# Tuning a minibinder against glutamate dehydrogenase

Target, glutamate dehydrogenase: MSAKTDPTQLSSFLSYVTPSPTSPWGTYLSQVDRVIPYLGHLGKWAETLKRPKRALIVDVPIEMDDGSVRHFEGFRVQHNLSRGPGKGGVRYHPDVTLEEVMALSAWMTVKCAAVNLPYGGAKGGIRVDPKQLSQKELEKMTRRYTSEIGIIIGPQRDIPAPDVNTNGQIMAG

Starting minibinder: MKIIVTDDVIELRSEDDYVLRVIRNKRRRAYLFEFSDEFLKNRKKYEKAVKEFDKKLVEYFGDVFDD

Backbone model:
């Protein structure tokens, strides 16, 4: 299976601005609106709870048990500026999307706030049917995903400087 | 507001800072999406600009895994 990035995953910003009411993000926003009044003084953070901070799409190449190499699409969303791979759950599902991971990450933040835990939310996802992989292959996948997330988020490895004038091209909007 | 496109960064800017950006790492086949505090607090202000930003994002970064 080729690890092709679905172009609709790249359009995550538009979904954030004008979410469908039935999409994972739209459903999350509705649920937050219903629960925030019951959080007491934490309700003043309602808009912060609706705001993912960083999202990541990564390729996850692993060597399968038969020796072949397959590529999988991985996602990670950090809701409250956590750095590096979090200890939050990773959703393994053939239909997972970046928007769904955004919603799960934000919901984790709300859940932690509701039980007065000081952790922010982070959530990962890998687009895969875990029933089609061996336990060894799943362990490789999780290890590789964690490594790829760490390489990209970490300050030391291949993070391009945001120097928009390096190649001298500026396009006015 | 300006949209700036480089080899590996697409950035919507307002004044001196980014509003939204996507940083591509072609070698790792990865995309990092960053939302500024300005965007998060004022997202409706940027609705038209986000639409144009998404078009350029797909146009310039849409086939990273197709080689």
């Amino acid at each position: 299976m080729s690890a092709k990035t679905d172009p609709t995953q790249l359009s995550s910003f538009l979904s954030y601005v004008t979410p469908s009411p039935t999409s994972p993000w739209g459903t999350y926003l509705s649920q937050v609106d219903r629960v925030i009044p019951y959080l007491g003084h934490l309700g003043k953070w309602a808009e912060t709870l609706k705001r993912p901070k960083r999202a990541l799409i990564v390729d996850v190449p692993i060597e399968m048990d038969d020796g072949s190499v397959r590529h999988f699409e991985g996602f990670r969303v950090q809701h409250n500026l956590s750095r590096g791979p979090g200890k939050g759950g990773v959703r393994y599902h053939p239909d997972v999307t970046l928007e769904e991971v955004m919603a799960l990450s934000a919901w984790m933040t709300v859940k932690c706030a509701a039980v007065n835990l000081p952790y922010g939310g982070a959530k990962g996802g890998i687009r895969v049917d875990p029933k089609q992989l061996s336990q060894k292959e799943l362990e490789k996948m999780t290890r590789r995903y964690t490594s790829e997330i760490g390489i990209i988020i970490g300050p030391q490895r291949d993070i391009p400087a945001p120097d928009v004038n390096t190649n001298g091209q500026i396009m006015a909007g | 507001m300006k949209i700036i496109v480089t080899d590996d960064v697409i950035e919507l800017r307002s004044e001196d800072d980014y509003v939204l950006r996507v940083i591509r790492n072609k070698r790792r086949r990865a995309y990092l999406f960053e939302f500024s505090d300005e965007f998060l607090k004022n997202r409706k202000k940027y609705e038209k600009a986000v639409k144009e930003f998404d078009k350029k994002l797909v146009e310039y970064f849409g086939d990273v895994f197709d080689d």

All structures here are computed, and every effect on binding is a prediction drawn from them, not a measurement.

## The edge strand and its neighboring helices

The first mutant is F33D/D54I/K56E. The binder's Phe33 pairs its backbone with target Ala55 and rests its ring among Leu10, Phe13, Ile57 and Leu98. Binder Asp54 touches target Ser11 and Leu14, while Lys56 has no lasting contact. The combination is expected to hurt badly, and no reliable bound model emerges. Burying a carboxylate in Phe33's greasy pocket is the likeliest cause, though it is not tested alone.

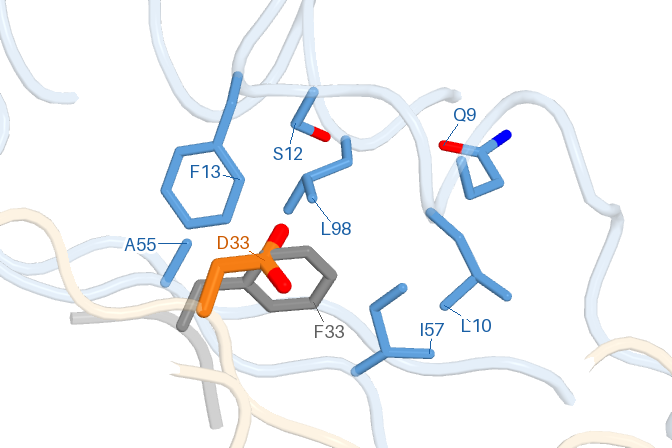
F33D on the starting pose near target Leu10, Phe13, Ala55 and Ile57, with the old side chain gray, the new one orange and target residues blue. These views use one predicted model apiece and draw its polar contacts as dashes; the discussion ignores those that don't recur across predictions.

In L40N/R43V, binder Leu40 starts out against target Arg51. Binder Arg43 touches target Tyr16 and forms a salt bridge with Glu47, but also lies near the positive Arg51. This pair is expected to help and becomes the incumbent, the design to beat. The binder shifts, Asn40 hydrogen-bonds to target Tyr16 and the Pro52 backbone, and Val43 meets Val17 and Arg51. The new hydrogen bonds and relief of charge repulsion may both contribute.

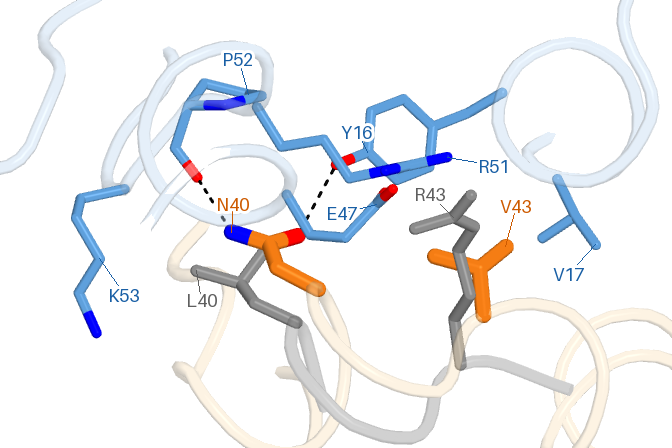
L40N/R43V beside target Tyr16, Val17, Glu47, Arg51 and Pro52.

D54Y/D67N replaces binder Asp54, now touching target Ser12 and Phe13 and hydrogen-bonding to the Phe13 and Leu14 backbone, along with the uninvolved Asp67. Little change is expected, so the incumbent stays. Tyr54 spreads across target Leu10, Ser11, Phe13 and Leu14, but that gain may be offset by the lost hydrogen bonds and by contacts lost elsewhere.

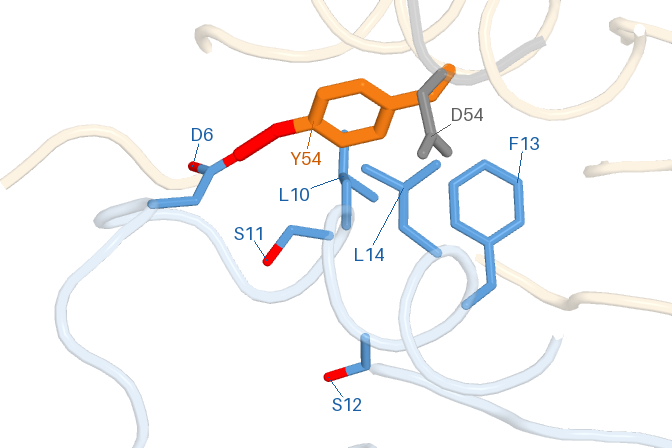
D54Y beside target Leu10, Ser11, Phe13 and Leu14.

Next comes L32R/D37R. Binder Leu32 lies against target Arg54 and Leu56, and binder Asp37 forms a salt bridge with target Lys53. The mutant is expected to hurt severely, with no dependable placement on the target. Both arginines would bring positive charge toward positive target residues, a plausible source of repulsion.

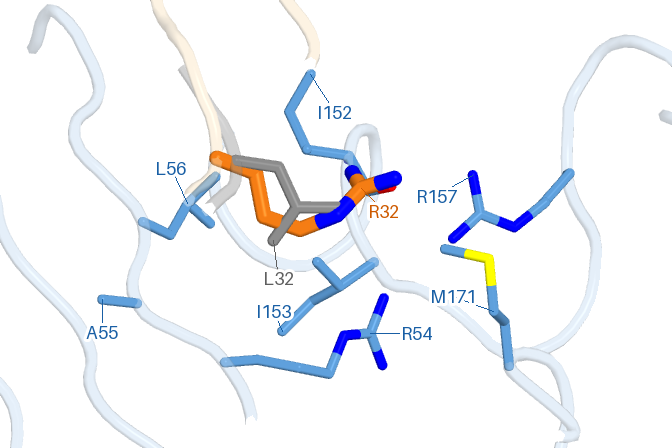
L32R on the incumbent's pose, near target Arg54, Leu56 and Ile153.

L20I/Y31V alters binder Leu20, which touches target Phe13, and Tyr31, which touches target Leu10 and pairs its backbone with Ile57. These substitutions are expected to help, and both are carried forward. Val31 keeps the old contacts, while Ile20 lets go of Phe13. As the binder shifts, its Phe65 reaches target Ile57 and its Asp66 forms a salt bridge with target Lys4. Beta-branched residues suit strands, so the benefit may come from a steadier sheet.

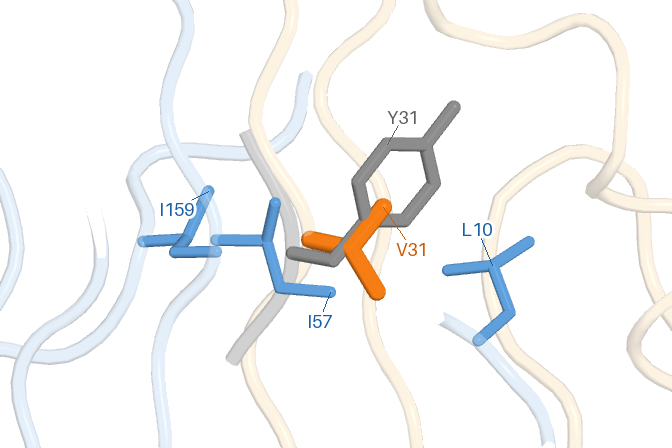
Y31V beside target Leu10, Ile57 and Ile159.

## The binder's second helix

V58L/D67N lengthens binder Val58, which grazes target Pro7, Leu10 and Ser11, and neutralizes Asp67, which has no regular partner. This is expected to make no real difference and is not kept. Leu58 only brushes target Ser11, apparently adding little buried surface.

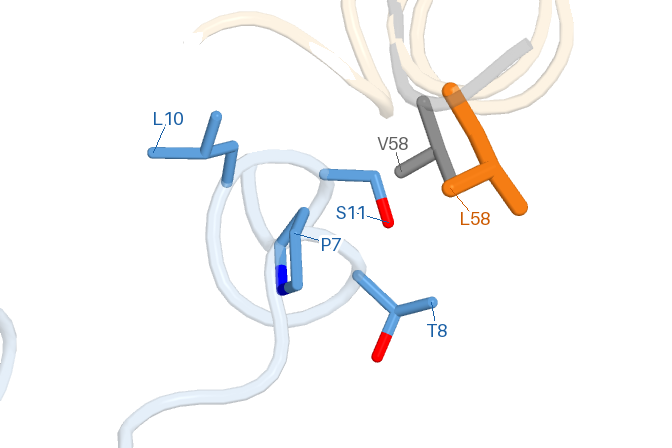
V58L near target Pro7, Leu10 and Ser11.

In D8E/F53Y, binder Asp8 has only a glancing contact with target Pro162, and binder Phe53 has no consistent one in the incumbent. The pair is expected to hurt greatly, leaving the binding mode uncertain. The contacts do not explain why. Phe53 may support the binder's own core, where an added hydroxyl could be costly.

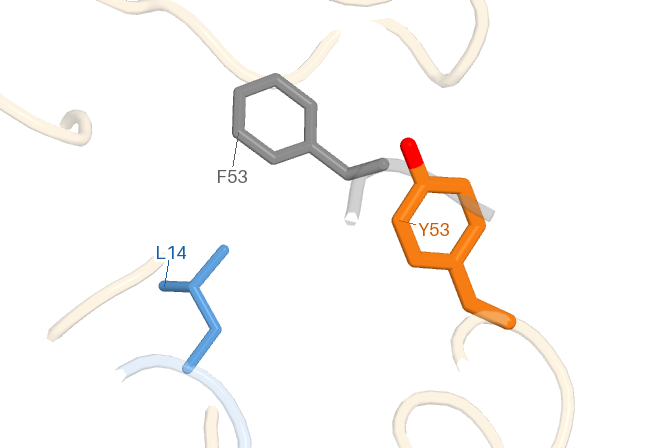
F53Y on the incumbent's pose, near target Leu14.

N40E/F53Q changes binder Phe53 again, together with Asn40, which lies against target Arg51 and hydrogen-bonds to the Pro52 backbone. It is expected to hurt heavily, and no credible complex results. Glutamate cannot donate that hydrogen bond, and glutamine would be a poor substitute for a buried ring.

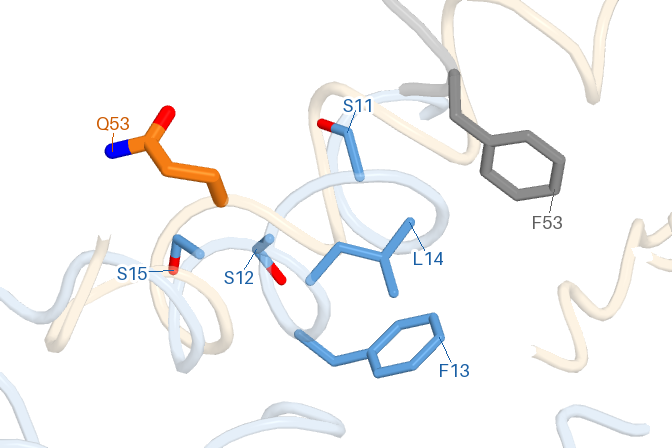
F53Q on the incumbent's pose, near target Phe13 and Leu14.

F53H/L57K swaps the same phenylalanine for histidine and puts a charge at binder Leu57, which touches target Leu10. A large loss is expected, again without a trustworthy model of the complex. Lysine probably suits Leu10 poorly. Every replacement of Phe53 has been more polar and has fared badly, but each came with another substitution.

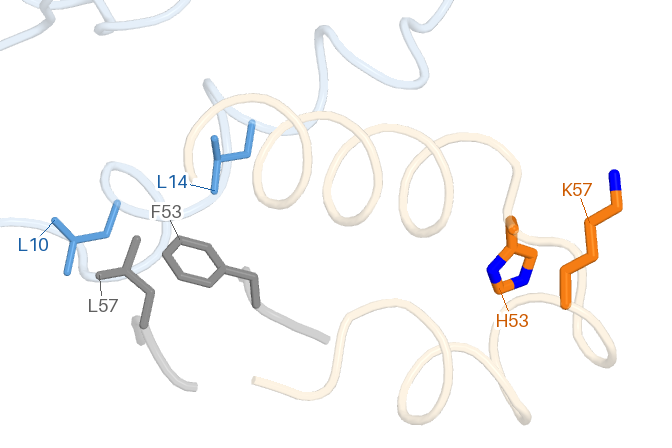
F53H/L57K on the incumbent's pose, near target Leu10 and Leu14.

I20L/V58L restores leucine at binder position 20, where isoleucine has no firm contact, and revisits Val58 at the edge of target Leu10. The pair is expected neither to help nor to hurt, and the incumbent remains. Leu20 regains target Phe13, but Leu58 finds no partner and binder Phe33 loses target Leu10. This reversal suggests that Y31V mattered more than L20I in the earlier gain.

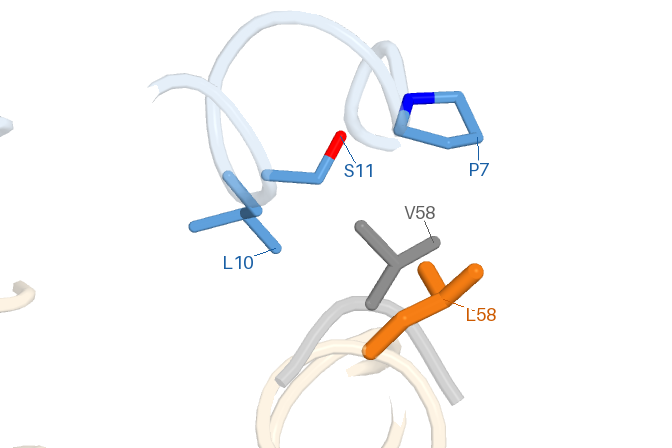
V58L with target Pro7, Leu10 and Ser11.

## Around target Phe13, Tyr16 and Leu10

V5E/F35Q changes binder Val5, which lies off the interface, and Phe35, which touches target Phe13, Tyr16 and Pro52 and pairs its backbone with Lys53. This mutant is expected to hurt sharply and cannot be placed with confidence. Glutamine likely fills the aromatic pocket poorly, and Glu5 could also disturb the binder's fold.

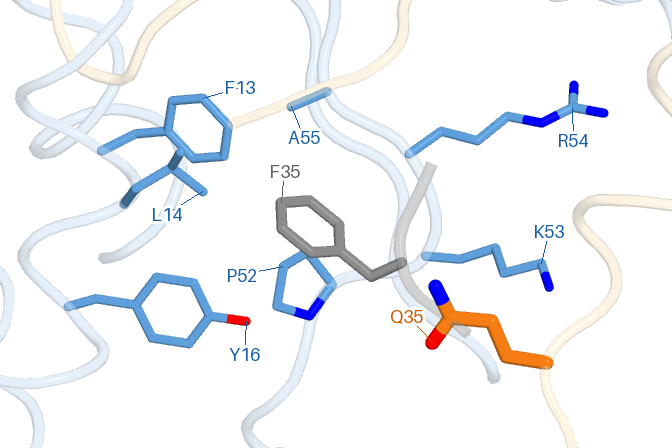
F35Q on the incumbent's pose, near target Phe13, Tyr16 and Pro52.

R24F/F35L/D37A keeps binder position 35 hydrophobic in that pocket. It also replaces Arg24, which has no stable contact, and Asp37, which just reaches target Asn80. The trio is expected to hurt a great deal, with no convincing bound arrangement. The pocket may need phenylalanine's flat shape, although the other substitutions could be responsible.

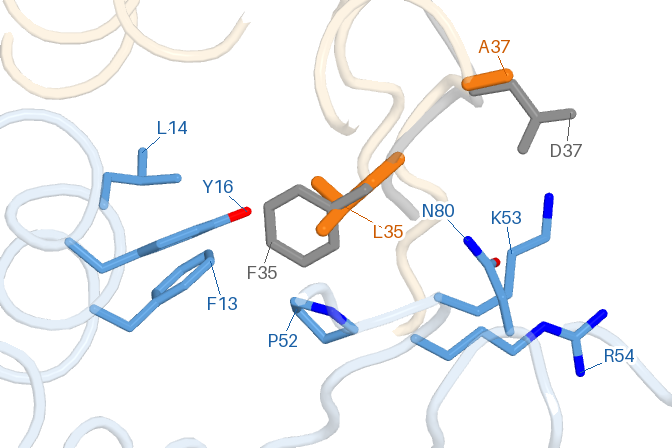
F35L/D37A on the incumbent's pose, near target Phe13, Tyr16, Lys53 and Asn80.

With D54E/L57H, the sites are binder Asp54, against target Ser11 and Leu14, and binder Leu57, against target Leu10. These are expected to hurt badly, and the modeled complex becomes unreliable. As with lysine earlier, a polar residue at 57 may leave Leu10 poorly covered, though the longer acid at 54 could share the blame.

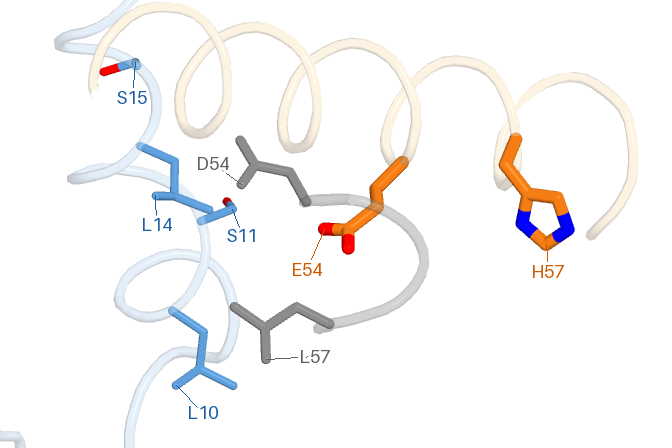
D54E/L57H on the incumbent's pose, near target Leu10, Ser11 and Leu14.

I20R/N40Y replaces binder Ile20, still without a steady partner, and Asn40, the contact to target Arg51 and Pro52. The expected harm is large, and no clear binding mode survives. Tyrosine may be too bulky to reproduce asparagine's hydrogen bond, while Arg20 would bring charge to a position that can face target Phe13.

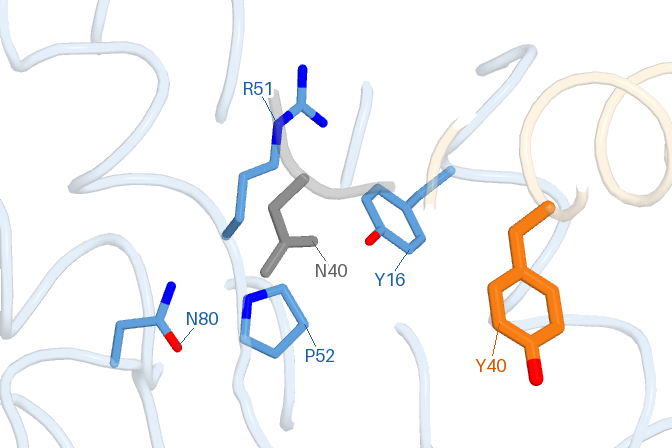
N40Y on the incumbent's pose, near target Tyr16, Arg51 and Pro52.

In I4V/V31K/Y60N, only binder Val31 engages the target, touching Leu10 and pairing with the Ile57 backbone. The mutant is expected to hurt severely, yielding no dependable complex. Both tyrosine and valine offer a nonpolar surface at 31, so lysine's charge is a suspect, as is weaker internal packing at binder positions 4 and 60.

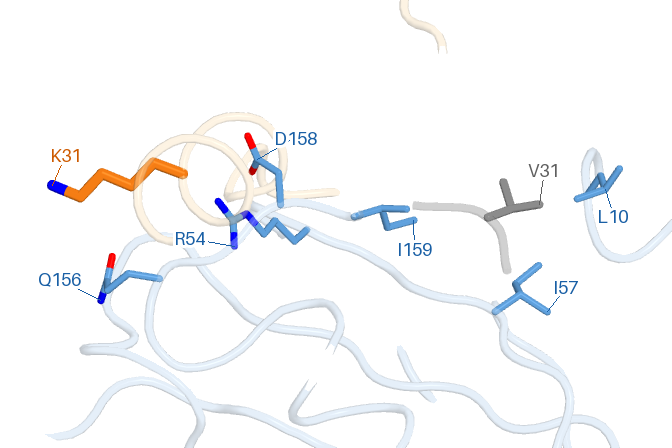
V31K on the incumbent's pose, near target Leu10, Ile57 and Ile159.

V50A/D54Y/V58L changes one face of the binder's second helix. Val50 touches target Val17, Asp54 touches Ser11 and Leu14, and Val58 skims Pro7, Leu10 and Ser11. Together they are expected to help, giving a new incumbent. Ala50 meets target Phe13 as well as Val17, Tyr54 covers Leu10, Ser11, Phe13 and Leu14, and Leu58 now rests on Leu10. D54Y and V58L each appeared in neutral mutants, so the smaller Ala50 may let the helix settle where they become useful. No mutant isolates that effect.

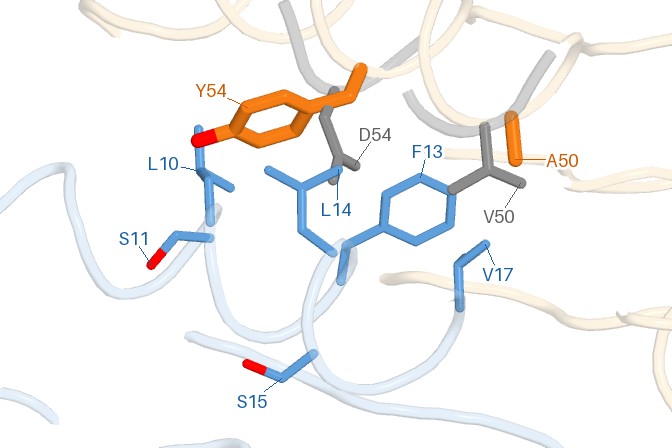
D54Y and V50A beside target Leu10, Phe13, Leu14 and Val17.

## Along the paired strands

R29I/E34D alters binder Arg29, which makes backbone hydrogen bonding and a salt bridge with target Asp59, and binder Glu34, which forms a salt bridge with target Arg54. It is expected to hurt greatly, with no reliable docked structure. Isoleucine removes the charge facing Asp59, and aspartate may be too short to reach Arg54.

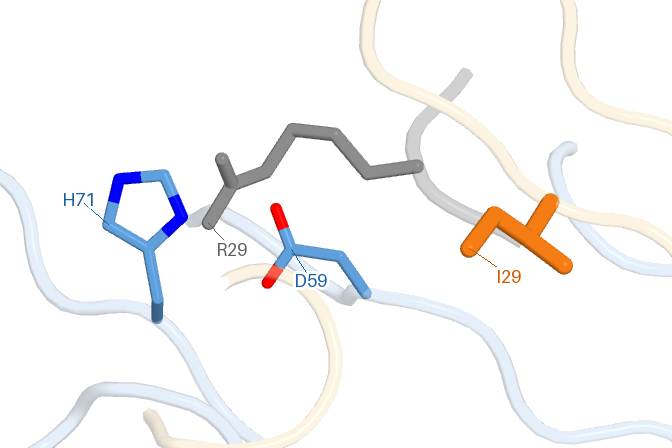
R29I on the incumbent's pose, near target Asp59 and His71.

R13Y/F35W/Y54Q involves binder Arg13, away from the interface, Phe35, against target Phe13 and Tyr16, and Tyr54, spanning target Leu10 to Leu14. This is expected to hurt, though less drastically, and is not kept. Trp35 retains its backbone pairing and touches target Tyr16 and Pro52 through Ala55, but loses Phe13. Gln54 hydrogen-bonds to the target's Leu10 backbone and still touches Phe13 and Leu14, while Tyr13 stays clear. Less aromatic contact with Phe13 may explain the decline.

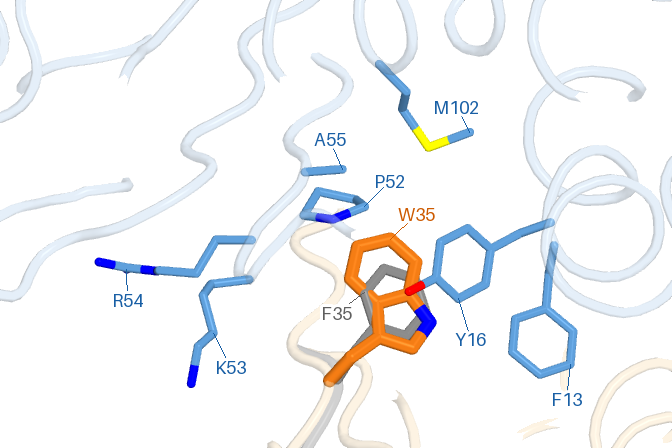
F35W beside target Phe13, Tyr16, Pro52, Lys53 and Ala55.

## What the target asks of a binder

The best design carries L20I/Y31V/L40N/R43V/V50A/D54Y/V58L. It has a confidently modeled interface and is expected to bind far better than the starting design.

Final sequence: MKIIVTDDVIELRSEDDYVIRVIRNKRRRAVLFEFSDEFNKNVKKYEKAAKEFYKKLLEYFGDVFDD

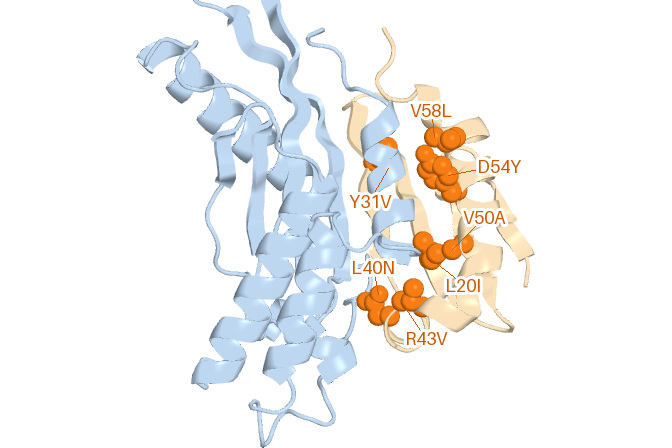
The final complex, with the target pale blue, the binder pale orange and side chains that differ from the start as orange spheres.

The predictions favor a binder strand whose positions 29, 31, 33 and 35 pair by backbone with target Asp59, Ile57, Ala55 and Lys53. On that strand they favor valine at 31, leucine at 32, and phenylalanines at 33 and 35 against target Phe13. Binder Arg29 and Glu34 supply charges opposite to target Asp59 and Arg54.

Near target Arg51, the models prefer a compact hydrogen-bond donor, asparagine, at binder position 40 and an uncharged valine at 43. Against the target helix from Leu10 to Val17, they prefer a small Ala50 combined with a broad Tyr54 and leucines at 57 and 58, with Phe53 retained.

The predictions argue against charged or polar residues at binder positions 31, 33, 35, 53 and 57, against resizing Phe35, and against positive charge facing target Arg51, Lys53 or Arg54. Because every mutant combines substitutions, these preferences are firmer for the combinations than for any single residue.